# Nanobody replacements against a winged helix-turn-helix regulator

The target was a winged helix-turn-helix transcriptional regulator from Halobacteria, possibly a single domain of it.

Target sequence: MPGEAEDNGLSDEELDLYGYVSSSKRRVSVVTALKDNPMTPKQVAESADIRLNHVSNVLSELSDEALVTCINPHRKRGRVYRLTEVGDRVSKKVIQNE

Starting nanobody, numbered sequentially along the chain: QVQLVESGGGVVQPGRSLRLSCAASGSISSINAMGWYRQAPGKQRELVASIFLKVGFTNYADSVKGRFTISRDNSKNTMYLQMNSLKPEDTAVYYCYARTTVVDSSGRRTLYYYWGQGTQVTVSS

A model of the two together, with the target as the first chain:
């Protein structure tokens, strides 16, 4: 039996990513906006009440750490972002501890 | 594609200091974060410190806050862990790591880790 080791907590490697996200209100707001649905940067900006250029910067930071990804990277406009599997686990922990 | 070599471990008395180094080589431009884990005999490994290279964010275990400092040199290929006020409970093998983001052909992003071989730190009178 795998037992309680599979409580879906963060792995050791993911703990620093949790600290990274929770250290910034903007990063928390963006992952919160994405928790249920993929969104364009404009939709994130509206959901999180953050200026679009700040959202774009945060999405870039999160992408660099493989916490988000673009579903339709070939588009010039209307790019849609979602949480990765790691991003989802990190965001759930971040939201839980708010 | 990334090789990590730790150095700087040793045997010291409590209250003394050590400085660990982790030299990275190979495809180092892809590294997004570096840090240190440690593992004592009979214990699970634990994160000690990490640094996110683009933004400079640092992360520390509670047990080492205020005593340990993670940093990088100007060349950005060597990472350091300054360990001050060492205690017997800091005795462990210390492993450096480097984390990269891999983007596949579909645009999916995943994390990939490189590990050093470890360096022993022993704090004993």
């Amino acid at each position: 039996m795998p037992g309680e080791a599979e409580d879906n907590g963060l792995s050791d490697e993911e703990l620093d990513l949790y600290g990274y996200v929770s250290s910034s209100k903007r990063r928390v707001s963006v992952v919160t906006a994405l928790k249920d649905n993929p969104m364009t940067p404009k939709q994130v900006a509206e959901s999180a009440d953050i200026r679009l250029n700040h959202v774009s910067n945060v999405l870039s930071e999160l992408s660099d750490e493989a916490l988000v990804t673009c579903i339709n990277p070939h588009r010039k406009r209307g790019r849609v972002y979602r949480l990765t599997e790691v991003g989802d686990r990190v965001s759930k922990k971040v939201i839980q501890n708010e | 594609q990334v090789q990590l070599v730790e150095s700087g471990g040793g045997v010291v008395q409590p209250g003394r200091s050590l400085r660990l180094s982790c030299a990275a080589s190979g495809s180092i431009s892809s590294i997004n974060a570096m840090g240190w884990y440690r593992q004592a005999p009979g214990k699970q490994r634990e994160l000690v410190a990490s640094i996110f290279l683009k933004v400079g964010f640092t992360n520390y275990a509670d047990s080492v806050k205020g005593r340990f400092t993670i940093s990088r040199d100007n060349s950005k290929n060597t990472m350091y862990l300054q360990m001050n006020s060492l205690k017997p409970e800091d005795t462990a093998v210390y492993y450096c790591y480097a984390r990269t983001t891999v983007v596949d052909s579909s645009g999916r992003r995943t994390l990939y880790y490189y590990w050093g071989q470890g360096t022993q730190v022993t704090v004993s009178s």

All structures and binding changes here were computed predictions, not measurements.

## Candidate 1: F52Y and T101H

The binder's F52, in CDR2, lay against target D16, L17, Y20 and E65. Its T101, in CDR3, hydrogen-bonded to the target's D64 backbone and touched A66. The pair was expected to lower affinity sharply. No reliable complex emerged, and neither replacement could be singled out.

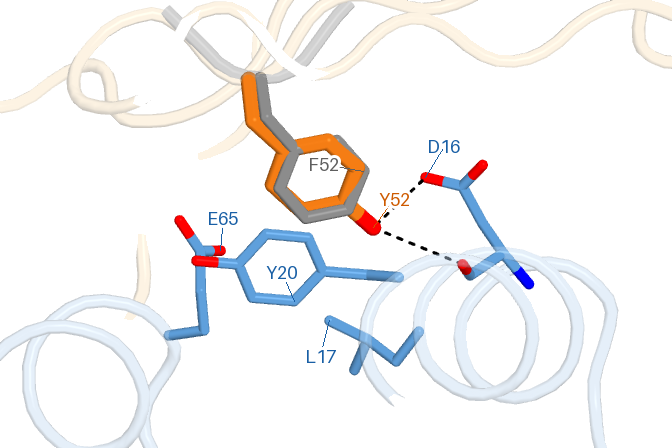
F52Y beside target D16, L17, Y20 and E65, with the old side chain gray, the new one orange and target residues blue. These views use one predicted model apiece and draw its polar contacts as dashes; the text follows the consensus of the predictions, so the two can differ.

## Candidate 2: T101S, R108W and L111Y

In CDR3, T101 and L111 both touched target A66, while R108 had no steady partner. Swapping in all three left a much weaker predicted binder, with no dependable placement. Shortening one neighbor of A66 while enlarging another may have spoiled the fit.

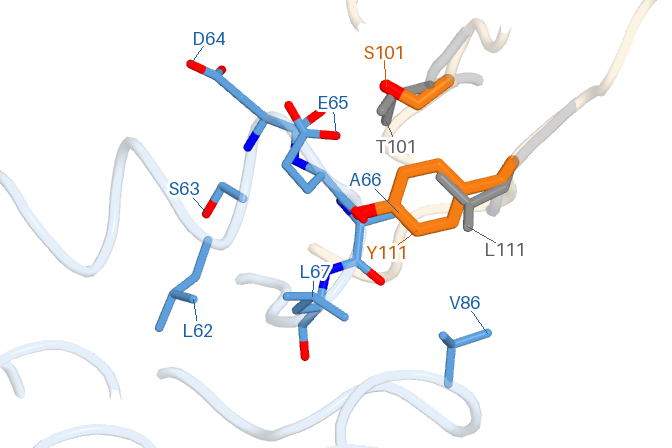
L111Y and T101S, overlaid on the earlier pose, near target D64, E65 and A66.

## Candidate 3: I28T and Y113D

I28, in CDR1, made no lasting contact. Y113, in CDR3, rested against target E13 and hydrogen-bonded to its backbone. Predicted binding went down steeply, and the docking became uncertain. An aspartate beside a glutamate plausibly caused repulsion, though I28T was not tested separately.

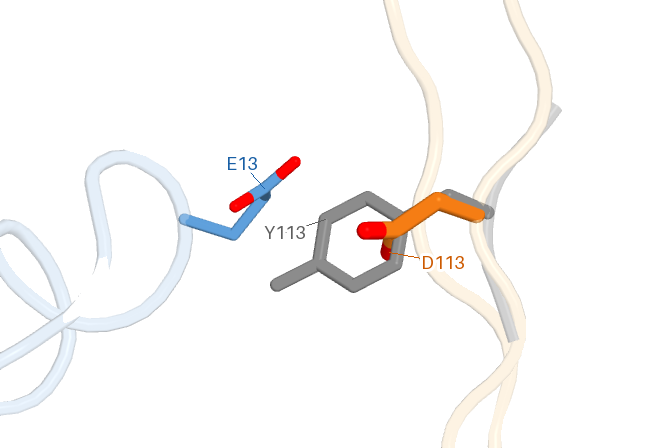
Y113D, overlaid on the earlier pose, beside target E13.

## Candidate 4: F52Y, Y97W and L111W

F52 sat among target D16, L17, Y20 and E65, Y97 hydrogen-bonded to D16, and L111 touched A66. Modelled binding afterward was far weaker. The nanobody could not be placed reliably, perhaps because three larger side chains crowded the interface.

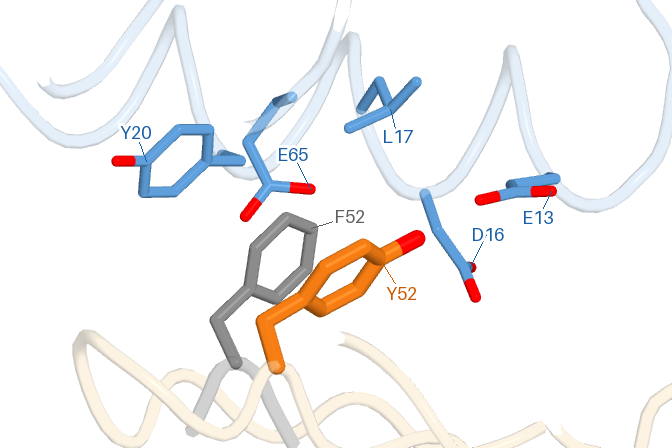
F52Y near target E13, D16, L17, Y20 and E65.

## Candidate 5: R108N

R108 had no consistent contact with the target. With R108N, predicted affinity rose, and this became the working design. The asparagine hydrogen-bonded to target R82, on a strand. A neutral polar group probably suited that positive neighbor better than another arginine did.

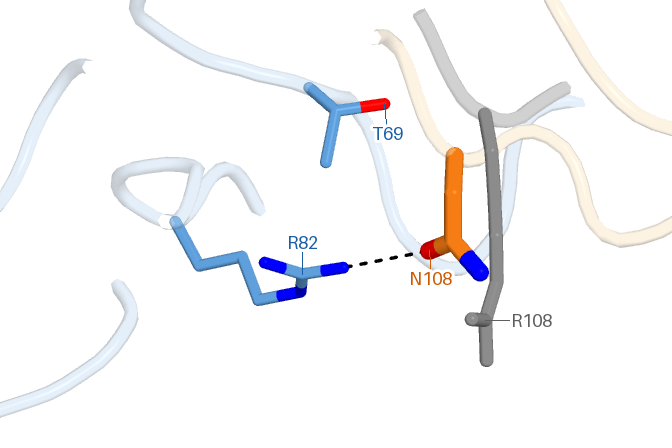
R108N beside target T69 and R82.

## Candidate 6: F52I

The F52 ring touched target D16, L17, Y20 and E65. The prediction for F52I was weaker binding. Isoleucine reached only Y20, while the binder's S50 lost its hydrogen bond to D16, V55 its contact with E61, and T101 its bond to the D64 backbone. A broad ring apparently helped seat the surrounding residues too.

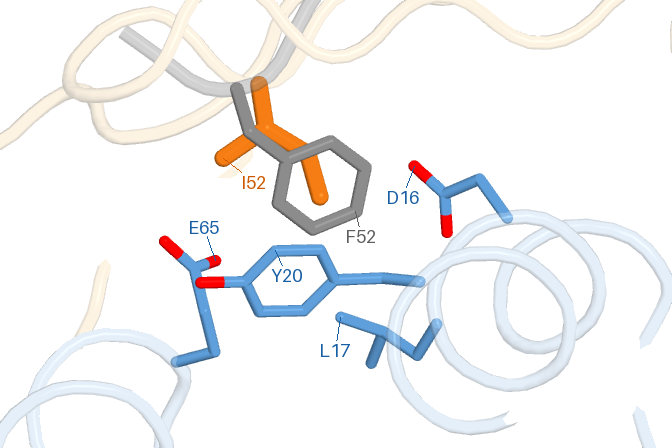
F52I among target D16, L17, Y20 and E65.

## Candidate 7: K54N and Y97N

K54, in CDR2, formed a salt bridge with target D64, and Y97 hydrogen-bonded to D16. These replacements were expected to reduce affinity greatly. No trustworthy arrangement was found; losing the positive charge, the aromatic bulk or both could have been responsible.

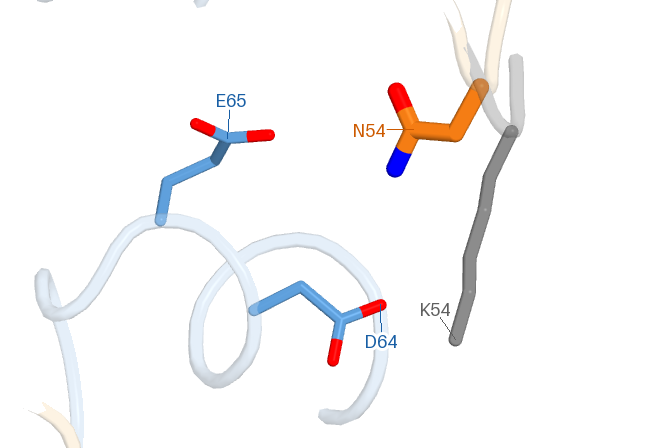
K54N near target D64 and E65.

## Candidate 8: K54R and F57T

K54 paired with target D64, while F57, also in CDR2, covered G19, Y20 and S23 on a target helix. Swapping in both gave a far weaker predicted binder with an unresolved position. Since arginine preserved the charge, the lost ring was the likelier cause, though unproven.

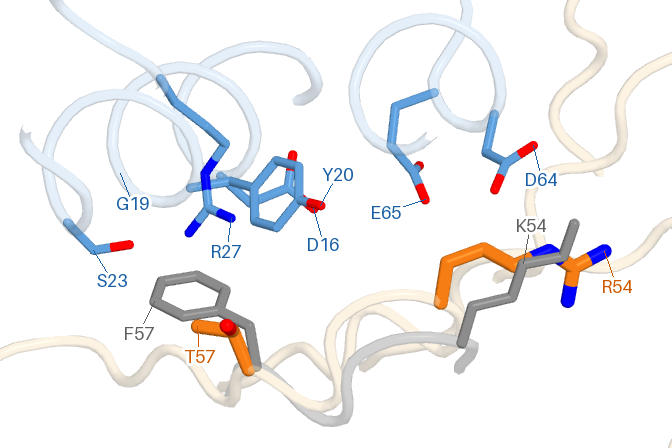
F57T and K54R, overlaid on the earlier pose, near target G19, Y20, S23 and D64.

## Candidate 9: F52Y, F57Y and Y113L

F52 and F57 lay along the target helix from D16 to S23, and Y113 contacted E13 and its backbone. Predicted binding went up, and all three replacements entered the working design.

Both new tyrosines kept the ring contacts. Y52 added hydrogen bonds to the side chain and backbone of target D16, and Y57 added one to the G19 backbone. L113 still touched E13, without the hydrogen bond. The binder's N59 gained a bond to D16 as Y97 lost one, and framework Y37 traded its bonds to the D12 and E13 backbone for one to the E13 side chain.

The added hydroxyls plausibly helped, although no replacement was isolated. The result also suggested that the losses in candidates 1 and 4 depended on the replacements accompanying F52Y.

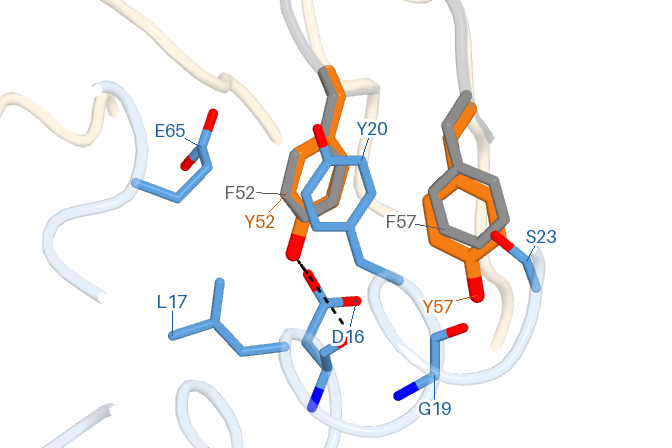
F52Y and F57Y along target D16, L17, G19, Y20, S23 and E65.

## Candidate 10: Y52I

Y52 hydrogen-bonded to target D16 and touched L17, Y20 and E65. Computed binding after Y52I was much weaker. Isoleucine retained only Y20 and E65. The binder's N32, Y37 and L47 also lost contacts, which a new one between W115 and target M1 did not offset. As in candidate 6, a branched side chain seemed a poor substitute for a ring.

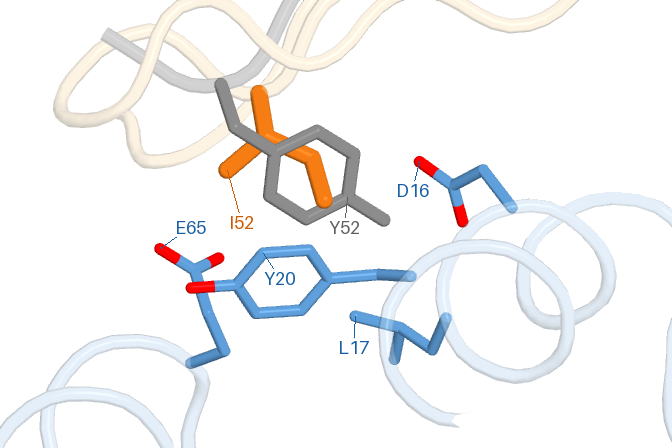
Y52I among target D16, L17, Y20 and E65.

## Candidate 11: R99H

R99, in CDR3, formed salt bridges with target D16 and E65 and touched L17. With R99H, predicted affinity fell sharply. Only its L17 contact survived, the nanobody shifted, and Y37, Y52 and N108 each lost a hydrogen bond. Histidine, shorter and mostly neutral, probably could not hold the acidic residues.

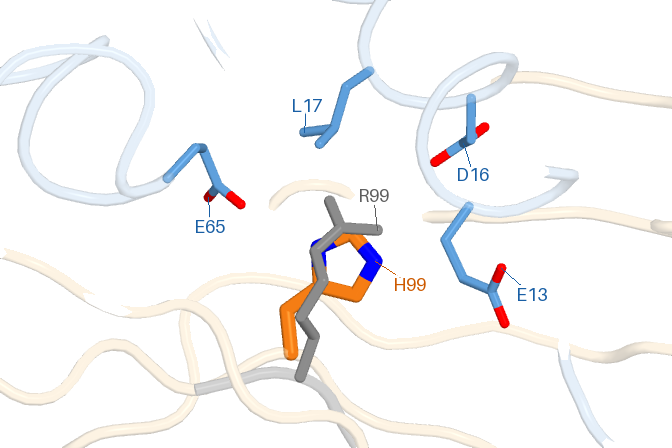
R99H near target E13, D16, L17 and E65.

## Candidate 12: Y52E and Y57N

These two tyrosines covered the target helix and hydrogen-bonded to D16 and G19. The forecast was a large loss of affinity, with no credible docking. Both rings were gone, and the glutamate would likely have been repelled by target D16 and E65.

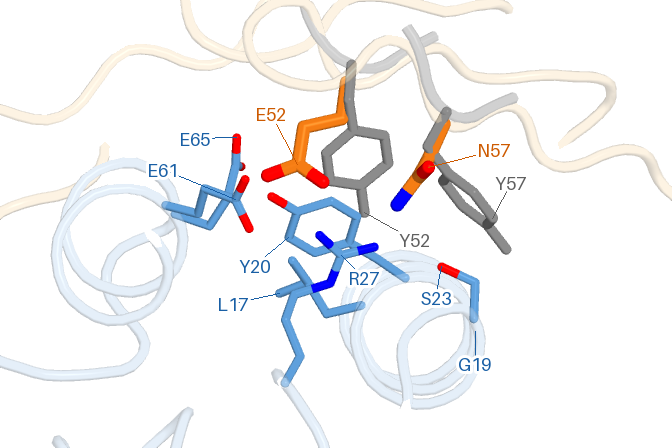
Y52E and Y57N, overlaid on the earlier pose, near target G19, Y20, S23 and E65.

## Candidate 13: Y52F, N59D and Y114K

Y52 and N59, in CDR2, both hydrogen-bonded to target D16, while Y114, in CDR3, had no regular partner. The combination was expected to lower affinity greatly. F52 kept the ring contacts without the hydrogen bonds, D59 put a negative charge close to D16, and K114 found no partner. N32 and Y37 lost contacts too. Repulsion and missing bonds at D16 probably both contributed.

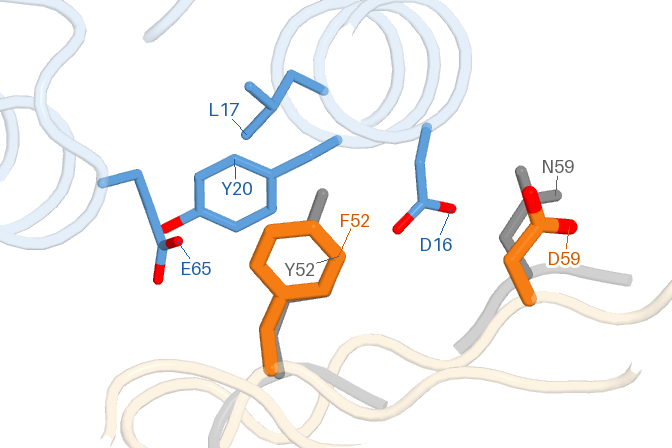
Y52F and N59D near target D16, L17, Y20 and E65.

## Candidate 14: Y114W

Y114 did not steadily engage the target. Swapping in tryptophan left a predicted binder of about equal strength. W114 made no lasting contact either, consistent with a position outside the interface, and the working design kept tyrosine.

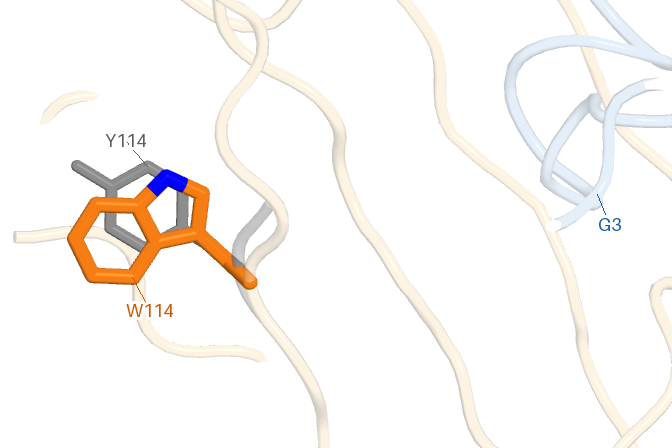
Y114W shown with target G3.

## Candidate 15: Y52I and Y114F

Y52 held target D16 and its neighbors, whereas Y114 had no steady contact. Predicted binding dropped steeply, and no convincing complex formed. Y52I was the probable cause, having produced a large loss alone.

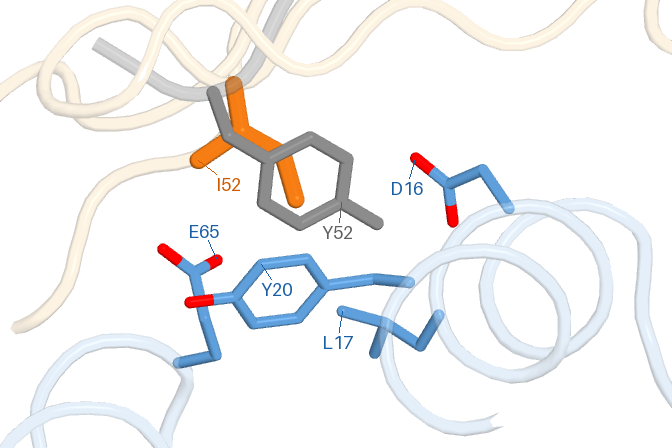
Y52I beside target D16, L17, Y20 and E65.

## Candidate 16: N32L, V55P and N108G

N32, in CDR1, touched target D64 and hydrogen-bonded to its backbone. V55, in CDR2, met Y20 and E61, and N108 bonded to R82. Modelled binding afterward was far weaker, with no settled orientation. Two hydrogen-bonding side chains were removed, and proline or glycine may have disturbed the loops.

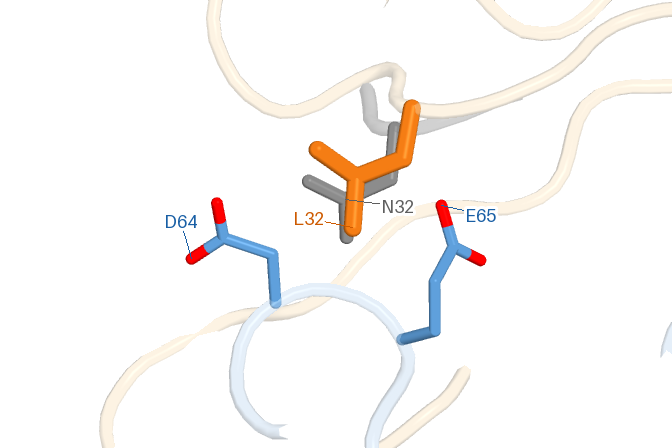
N32L near target D64 and E65.

## Candidate 17: N32T and L113Y

N32 contacted target D64 and its backbone, and L113 leaned against E13. With this pair, predicted affinity rose, and both replacements joined the working design.

T32 still touched D64 but now hydrogen-bonded to target E65, which the binder's L111 also reached. The restored Y113 rested against E13. Meanwhile Y37 lost its packing against D12 and E13, and Y52 its bond to the D16 backbone. A small hydroxyl side chain may have suited the acidic E65, but the credit could not be divided.

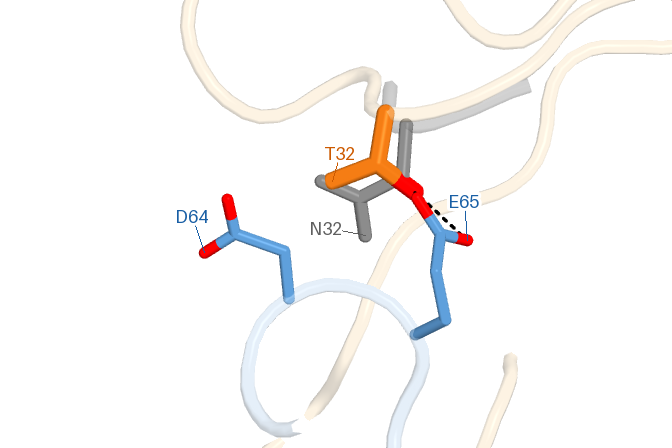
N32T beside target D64 and E65.

## Candidate 18: R109I

R109, in CDR3, hydrogen-bonded to the target's S63 backbone and lay across S63, A66 and T69. The prediction for R109I was much weaker binding. Isoleucine kept A66 and T69 but lost S63, and a salt bridge between framework R45 and target E13 did not compensate. Arginine's reach and hydrogen-bonding tip were probably needed.

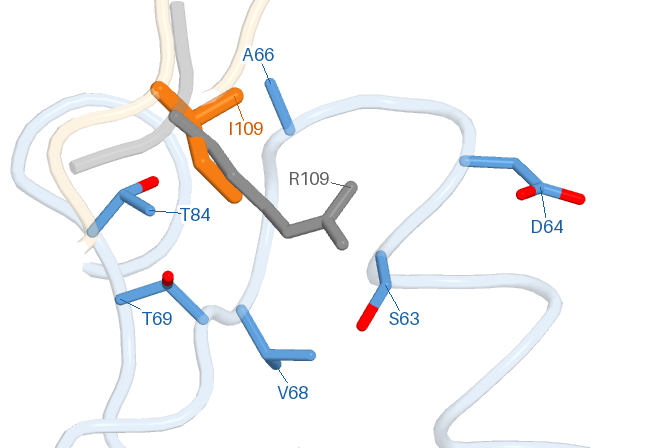
R109I near target S63, A66 and T69.

## Candidate 19: A33L, S50T and Y57T

A33, in CDR1, only grazed target E65. S50, in CDR2, hydrogen-bonded to D16, and Y57 covered G19, Y20 and S23. These replacements were expected to cut affinity severely, and the placement was unreliable. As in candidates 8 and 12, the ring at 57 was lost, though added bulk at 33 or 50 may also have mattered.

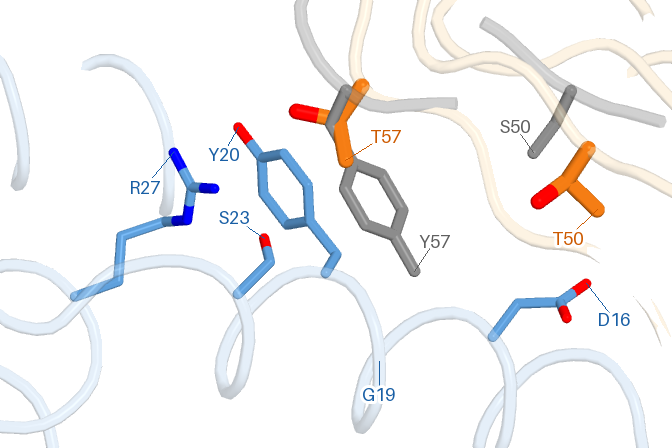
Y57T and S50T, overlaid on the earlier pose, near target D16, G19, Y20 and S23.

## The final design

Candidate 17 was the best overall, carrying N32T, F52Y, F57Y and R108N. It had a confidently modelled interface and was predicted to bind far better than the starting nanobody.

Final sequence: QVQLVESGGGVVQPGRSLRLSCAASGSISSITAMGWYRQAPGKQRELVASIYLKVGYTNYADSVKGRFTISRDNSKNTMYLQMNSLKPEDTAVYYCYARTTVVDSSGNRTLYYYWGQGTQVTVSS

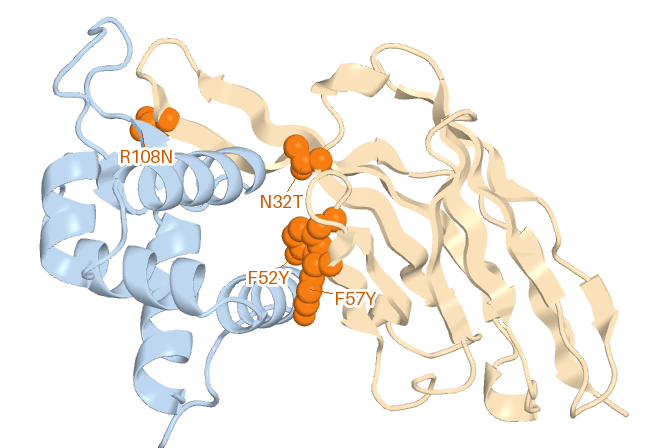
The final complex, with the target pale blue, the binder pale orange and side chains differing from the start as orange spheres.

## What this target wants from a binder

The predictions favored aromatic rings at binder positions 52 and 57, lying along the target helix from D16 to S23. The best designs had tyrosine at both, adding hydrogen bonds to D16 and the G19 backbone.

Around the target's acidic residues, they favored neutral hydrogen-bond donors and positive charges: binder S50 and N59 at D16, Y37 at E13, T32 and R99 at E65, and K54 at D64. Further along, they favored a long arginine at 109 reaching the target's S63 backbone and a neutral asparagine at 108 facing R82. Of these, only R99, N108 and R109 were tested by single replacements. Binder T101 and L111 stayed against target A66, position 113 accepted tyrosine or leucine, and 114 tolerated tryptophan.

The predictions argued against isoleucine at 52 and against shortening R99 or R109. With less certainty, because those replacements came in groups, they also disfavored losing the ring at 57, enlarging 101 or 111, and placing negative charges near target E13, D16 or E65.